Engineer: The target is a Type VI secretion protein from Pseudomonas: MNRMSAWLLSLTAVCSAAQATSAVDAARQSLKNYGLAHCLAERFTEPSAMRQDVGHALGMYGVLGAGRYDVQQNEDTLEILHNPYTATTDYVAQAYEQASGSSKYSRDKVVLHACLEVYNSRAFDEFIQTQDRYIRPDG

The starting minibinder is: NSLAERAKKRIEFIVKLYEELQELLKKMARRGGDGDDDIKAYMYRDYLIFQIIFQIEKLERLLREIAEQ

The predicted pose of the binder on its target:
């Protein structure tokens, strides 16, 4: 195999791996965004344009919108065994309680900051990766 | 469980999901509760719609298997 052929084969393999990784990254990003939207929706409870917009975001990233993840169900009993969307919102709720979000001038947690602290954390990325086996295959 | 029994269970479940969706939509139309209830209702509505679609897809596969036997 000459040098040109080896180089082309290497580029083809890299492109294929990059596309597969990009599809997984897009699924992970959509689930992260769902977690963030839910964090905000649970904590900005007063009716407002922002709450309405967050509600729309939940629809965009949720099961009917992006729809990137399957819900695992027992085929005989139809019991839900695992729901990645619920698992994510449960994780975020627990992580939010441990987030340090207080401002210098208030003991109250700054909701937006605390939700973003969870969203940007490595631990959240690691949790999201545990959901990869539930990503829907194309088809 | 036989394929036919699994299909029957899915049909019954779809009917229950549809009835629950109808009841939820009636409650949402009557406007009530606080603002938290509105978003939670929308999320549950979306979940019920997803479940109905998902179960219909599963039922279709089961019916094709039965027809092929």
């Amino acid at each position: 195999m000459n040098r040109m052929s080896a180089w082309l084969l290497s580029l083809t393999a890299v492109c294929s791996a990059a596309q597969a990784t990009s599809a997984v990254d897009a699924a992970r990003q959509s689930l992260k965004n769902y977690g963030l939207a839910h964090c905000l929706a649970e904590r900005f409870t007063e009716p407002s344009a922002m709450r309405q917009d967050v509600g729309h975001a939940l629809g965009m990233y949720g099961v009917l919108g992006a729809g990137r993840y399957d819900v695992q169900q027992n085929e005989d009993t139809l019991e839900i065994l695992h729901n990645p969307y619920t698992a994510t919102t449960d994780y975020v709720a627990q992580a939010y309680e441990q987030a340090s979000g207080s401002s210098k001038y208030s003991r109250d947690k700054v909701v937006l900051h605390a939700c973003l602290e969870v969203y940007n954390s490595r631990a959240f990325d690691e949790f999201i990766q545990t959901q990869d086996r539930y990503i829907r295959p194309d088809g | 469980n036989s394929l036919a029994e699994r299909a029957k269970k899915r049909i019954e479940f779809i009917v229950k999901l549809y009835e629950e969706l109808q009841e939820l939509l009636k409650k949402m139309a009557r406007r009530g509760g606080d603002g938290d209830d509105d978003i939670k209702a929308y999320m549950y509505r979306d979940y019920l719609i997803f479940q109905i679609i998902f179960q219909i897809e599963k039922l279709e596969r089961l019916l094709r298997e039965i027809a092929e036997q």

Analyst: All structures and outcomes here come from computational predictions, with none measured in an experiment.

Engineer: What does I49→Y do in the binder's second helix?

Analyst: The starting design has no reliable placement on the target, so I49 has no known partner. Predicted affinity is essentially unchanged. The tyrosine finds no consistent contact, and the start remains the reference.

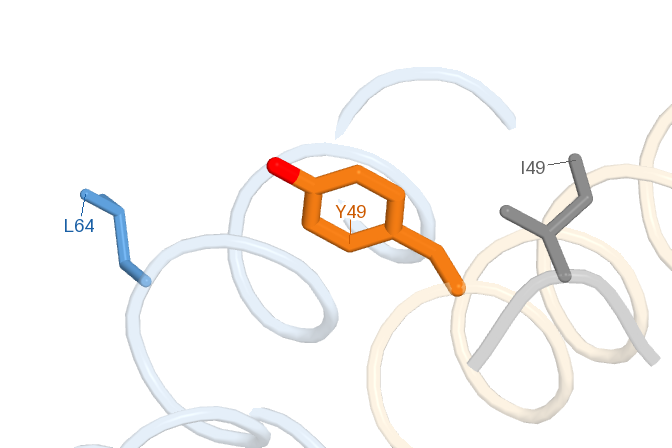
I49→Y near target L64, with the old side chain gray, the new one orange and target residues blue. Dashes in these pictures mark polar contacts in a single prediction; only those that persist from model to model count as bonds in the text.

Engineer: And D46→Y, in the same helix?

Analyst: D46 has no assignable contacts either. This variant performs about the same in silico, and its placement is still uncertain, so the swap is dropped.

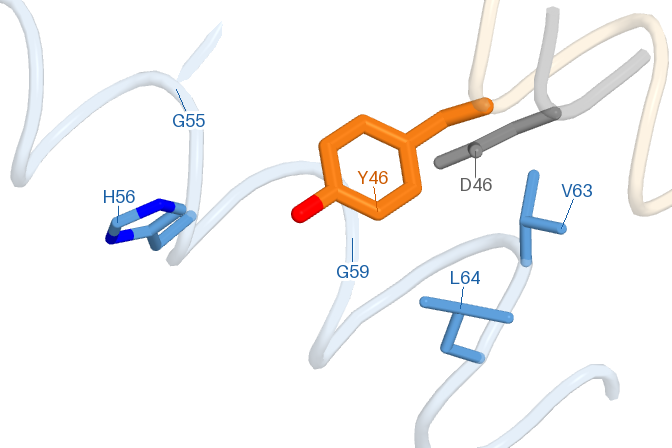
D46→Y with target G55, H56, G59, V63 and L64.

Engineer: What about R10→Q/M43→A, one swap in each helix?

Analyst: Neither old residue has a dependable partner yet. The pair is predicted to weaken binding. It removes a charge and shortens a hydrophobic side chain, but with the complex still unresolved, neither change can be singled out.

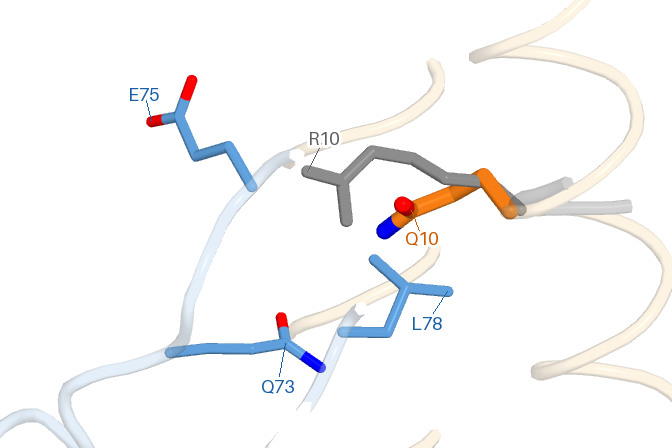
R10→Q with target Q73, E75 and L78.

Engineer: How does Q55→Y fare in the second helix?

Analyst: What Q55 touches is unknown. With tyrosine there, predicted affinity falls. No convincing binding geometry emerges, so contacts offer no explanation.

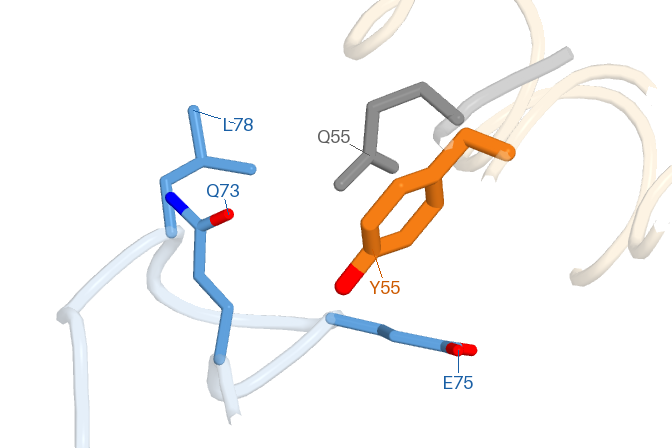
Q55→Y with target Q73, E75 and L78.

Engineer: And Q55→N?

Analyst: This replaces the same unplaced glutamine. The variant is predicted to bind better and becomes the reference. N55 just brushes target Q73. Asparagine keeps the amide on a side chain one carbon shorter, which may suit a tight space.

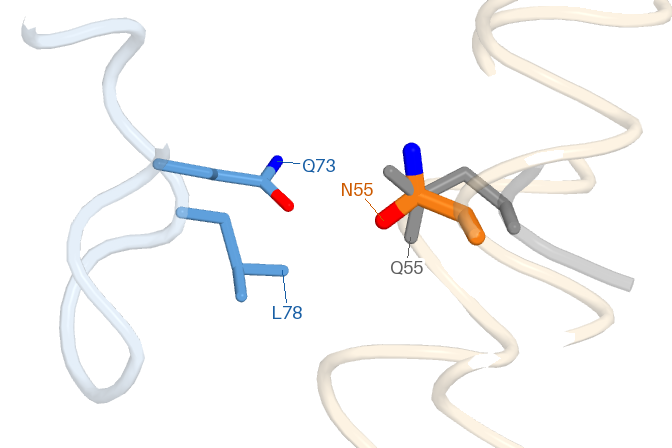
Q55→N with target Q73 and L78.

Engineer: What happens with Y42→M, earlier in that helix?

Analyst: Y42 makes no lasting contact with the target. Methionine outperforms it in silico and is carried forward. M42 only grazes target G55, too little to explain the gain. Possibly a flexible chain is easier to accommodate than a rigid ring.

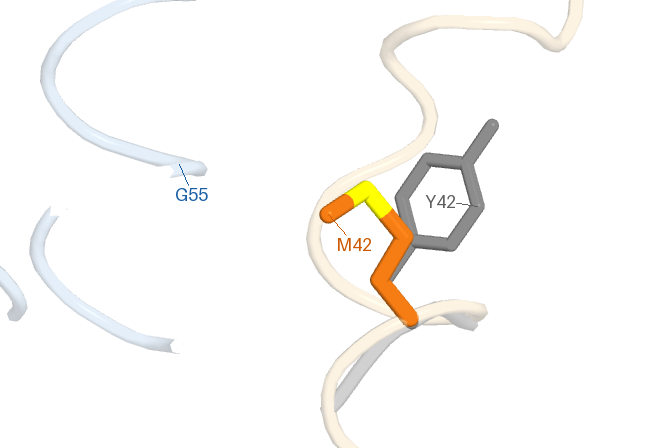
Y42→M with target G55.

Engineer: What about I39→M, near the start of that helix?

Analyst: I39 rests against target A41, R51 and G55. The swap is predicted to weaken binding, so isoleucine stays. M39 keeps those partners and even reaches target L58. The branched, less flexible isoleucine may simply fit better, and an added contact need not be an improvement.

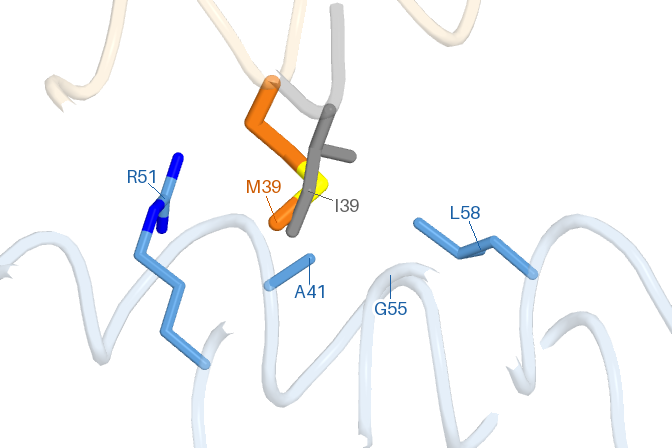
I39→M with target A41, R51, G55 and L58.

Engineer: How about D37→V/Q51→M?

Analyst: Binder D37, in the loop, has no stable partner, while Q51, in the second helix, lies against target I80. Predicted affinity rises, and both swaps join the reference. V37 meets target Q52, M51 stays on I80, and binder D36 now touches target P47. Methionine plausibly suits the nonpolar I80, but the credit cannot be divided between the swaps.

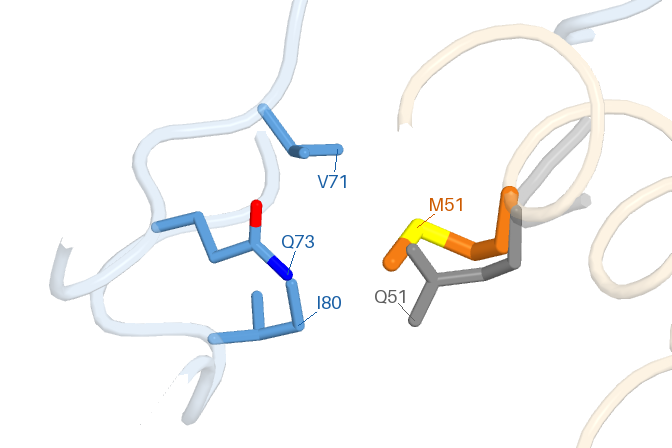
Q51→M with target V71, Q73 and I80.

Engineer: What does D36→Q do in the loop?

Analyst: D36 sits against target P47 and forms a salt bridge with target R51. Predicted binding hardly moves, and the reference stands. Q36 keeps the proline contact without the bridge, suggesting that this charge pair adds little.

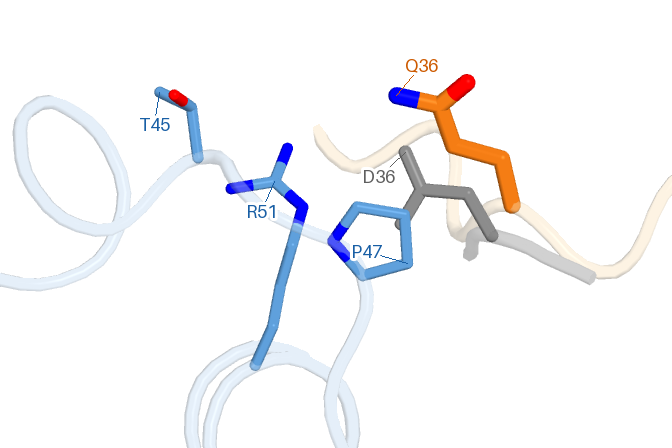
D36→Q with target T45, P47 and R51.

Engineer: And the combination D36→Q/F50→R?

Analyst: D36 has those same partners, and F50, in the second helix, covers target V63 and V71. This variant underperforms in silico. Q36 again keeps only P47. R50 touches target V63 and L64 and forms a salt bridge with D70, but lies near the target's positively charged R136. Binder M51 gains target V71, while F54 loses it. Since D36→Q alone is neutral, the arginine is the likely cause, perhaps through repulsion and poorer cover of the valines.

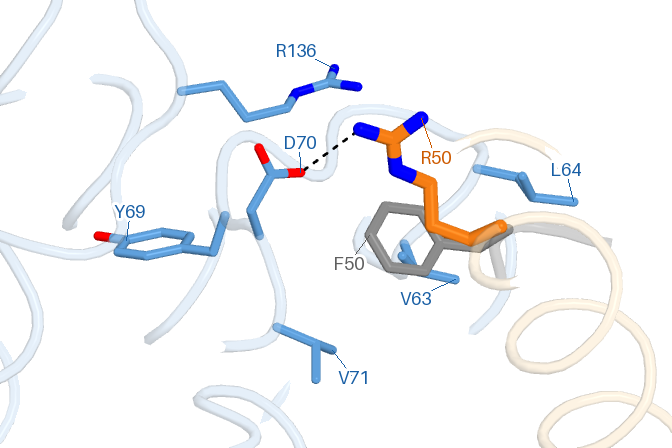
F50→R with target V63, L64, Y69, D70, V71 and R136.

Engineer: What comes of N55→H?

Analyst: In the current reference, N55 hydrogen-bonds to target Q73. With histidine, predicted affinity falls sharply. H55 keeps that bond and touches target L78, while binder R10 loses its contact with L78. The ring may crowd this spot, which would fit asparagine also beating the larger glutamine and tyrosine.

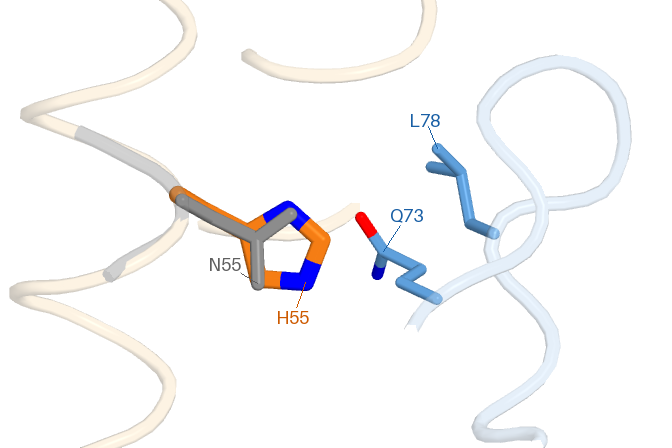
N55→H with target Q73 and L78.

Engineer: And F13→D, in the first helix?

Analyst: F13 leans on target L78. The variant is predicted to bind worse. D13 still reaches L78, but binder K9 loses its hydrogen bond to the backbone of target D76, F54 leaves target V71, and N55 loses its bond to target Q73. A carboxylate is a poor partner for leucine, and the mismatch seems to unsettle the surrounding interface.

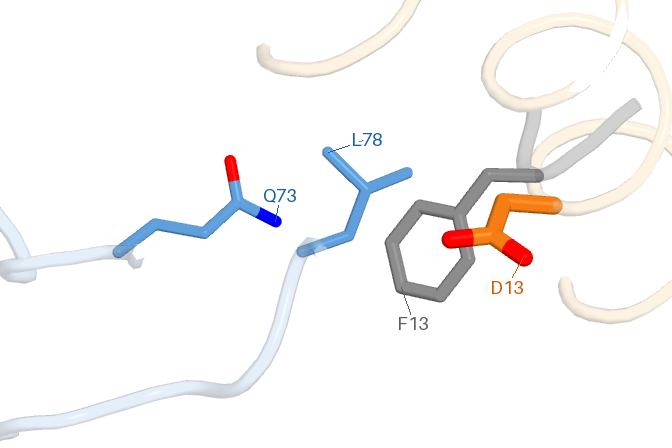
F13→D with target Q73 and L78.

Engineer: What about F50→Y?

Analyst: F50 contacts the target's V63 and V71. This swap is predicted to strengthen binding and gives a new reference. Y50 retains both valines and adds hydrogen bonds to target D70 and the backbone of V71, while binder M51 also reaches V71. The ring probably preserves the nonpolar fit as its hydroxyl satisfies polar groups nearby.

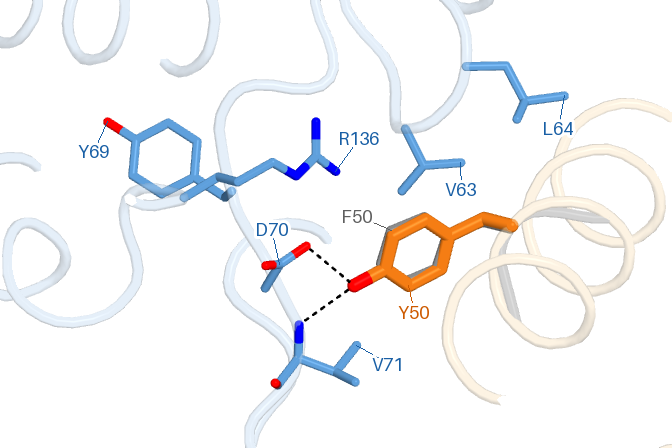
F50→Y with target V63, L64, Y69, D70, V71 and R136.

Engineer: How does D36→Q behave with Y50 in place?

Analyst: D36 still touches target P47 and pairs with target R51. The result is level with the reference in silico, so aspartate remains. Q36 holds only the proline contact, and the bridge again looks dispensable.

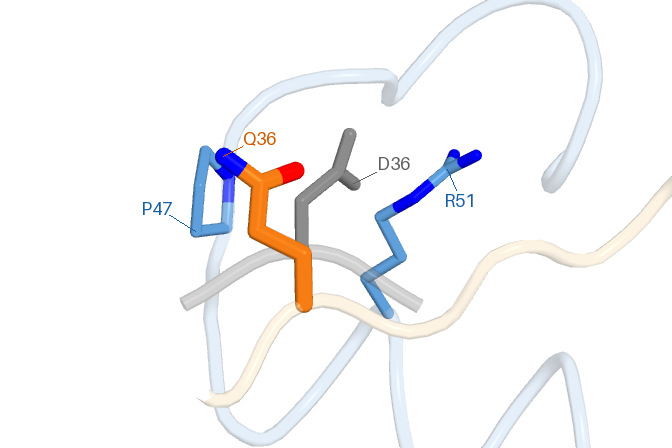
D36→Q with target P47 and R51.

Engineer: And I49→V/Y50→F?

Analyst: I49 lies against target L64, and Y50 has its two valines and its hydrogen bonds. Predicted affinity falls. V49 still touches L64 and F50 keeps the valines, but the hydrogen bonds vanish. Binder M51 loses target V71 and F54 loses target D70, although the backbone of binder G35 gains a bond to target Q52. The earlier comparison at position 50 implicates the missing hydroxyl, while the effect of V49 is not isolated.

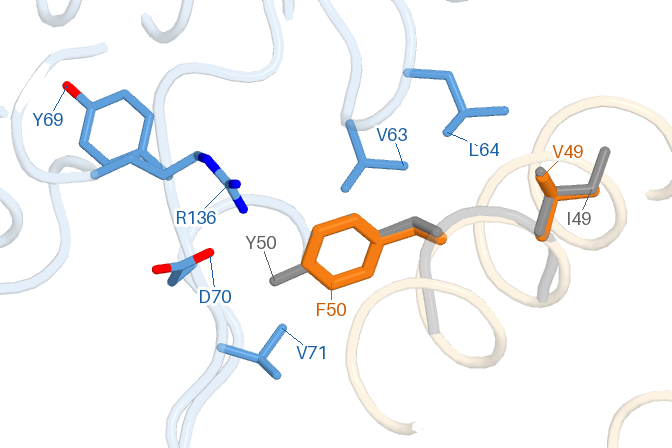
Y50→F and I49→V with target V63, L64, Y69, D70, V71 and R136.

Engineer: What does M43→H/K58→Y do, both in the second helix?

Analyst: M43 rests on target H38, and K58 forms a salt bridge with target E75. The variant is predicted to bind far worse. H43 instead touches and hydrogen-bonds to target Y34, and Y58 does likewise with E75. Binder R10 also loses its salt bridge to E75, and F54 leaves target D70 and V71. Losing both charge pairs at E75 could be costly, but either swap may be responsible.

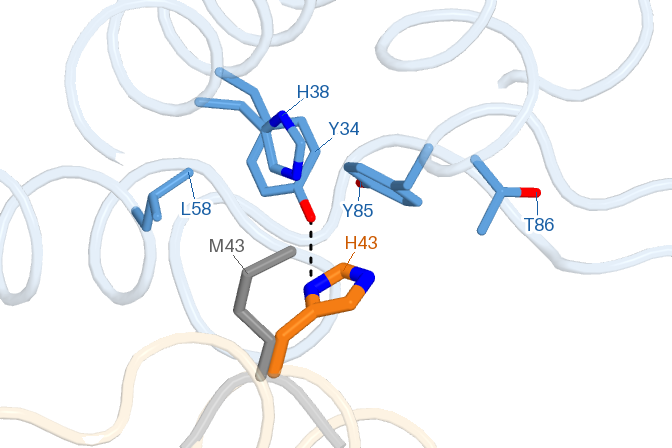
M43→H with target Y34, H38, L58, Y85 and T86.

Engineer: Which design is best overall?

Analyst: The one carrying D37→V/Y42→M/F50→Y/Q51→M/Q55→N. It far outperforms the start in silico, and its interface is predicted with confidence. Its sequence is: NSLAERAKKRIEFIVKLYEELQELLKKMARRGGDGDVDIKAMMYRDYLIYMIIFNIEKLERLLREIAEQ

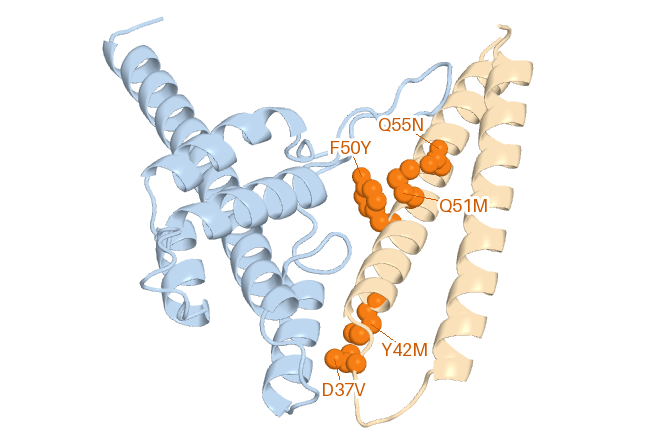
The whole final complex, with the target pale blue, the binder pale orange and side chains that differ from the start as orange spheres.

Engineer: So what does this target want from a binder?

Analyst: The predictions favor a largely nonpolar face on the second helix, with well-placed polar groups. Position 50 does best with tyrosine, covering target V63 and V71 while hydrogen-bonding to D70 and the V71 backbone. Nearby, binder M51 meets target V71 and I80, F54 lies across target D70, V71 and Q73, and D46 and I49 touch target L64. Further back, binder I39 fits against target A41, R51 and G55, and M43 against target H38. Position 42 prefers methionine to tyrosine.

Around the target loop from Q73 to L78, the favored arrangement is a small amide at binder position 55 for Q73 and a hydrophobic ring at 13 for L78. Binder R10 and K58 supply positive charges for target E75, and K9 bonds to the target D76 backbone, though none of these three is changed in isolation. In the binder's loop, V37 contacts target R51 and Q52, and position 36 accepts aspartate or glutamine.

The predictions argue against larger side chains at binder position 55, aspartate at 13, methionine at 39, arginine at 50 beside target R136, and replacing M43 and K58 together with histidine and tyrosine.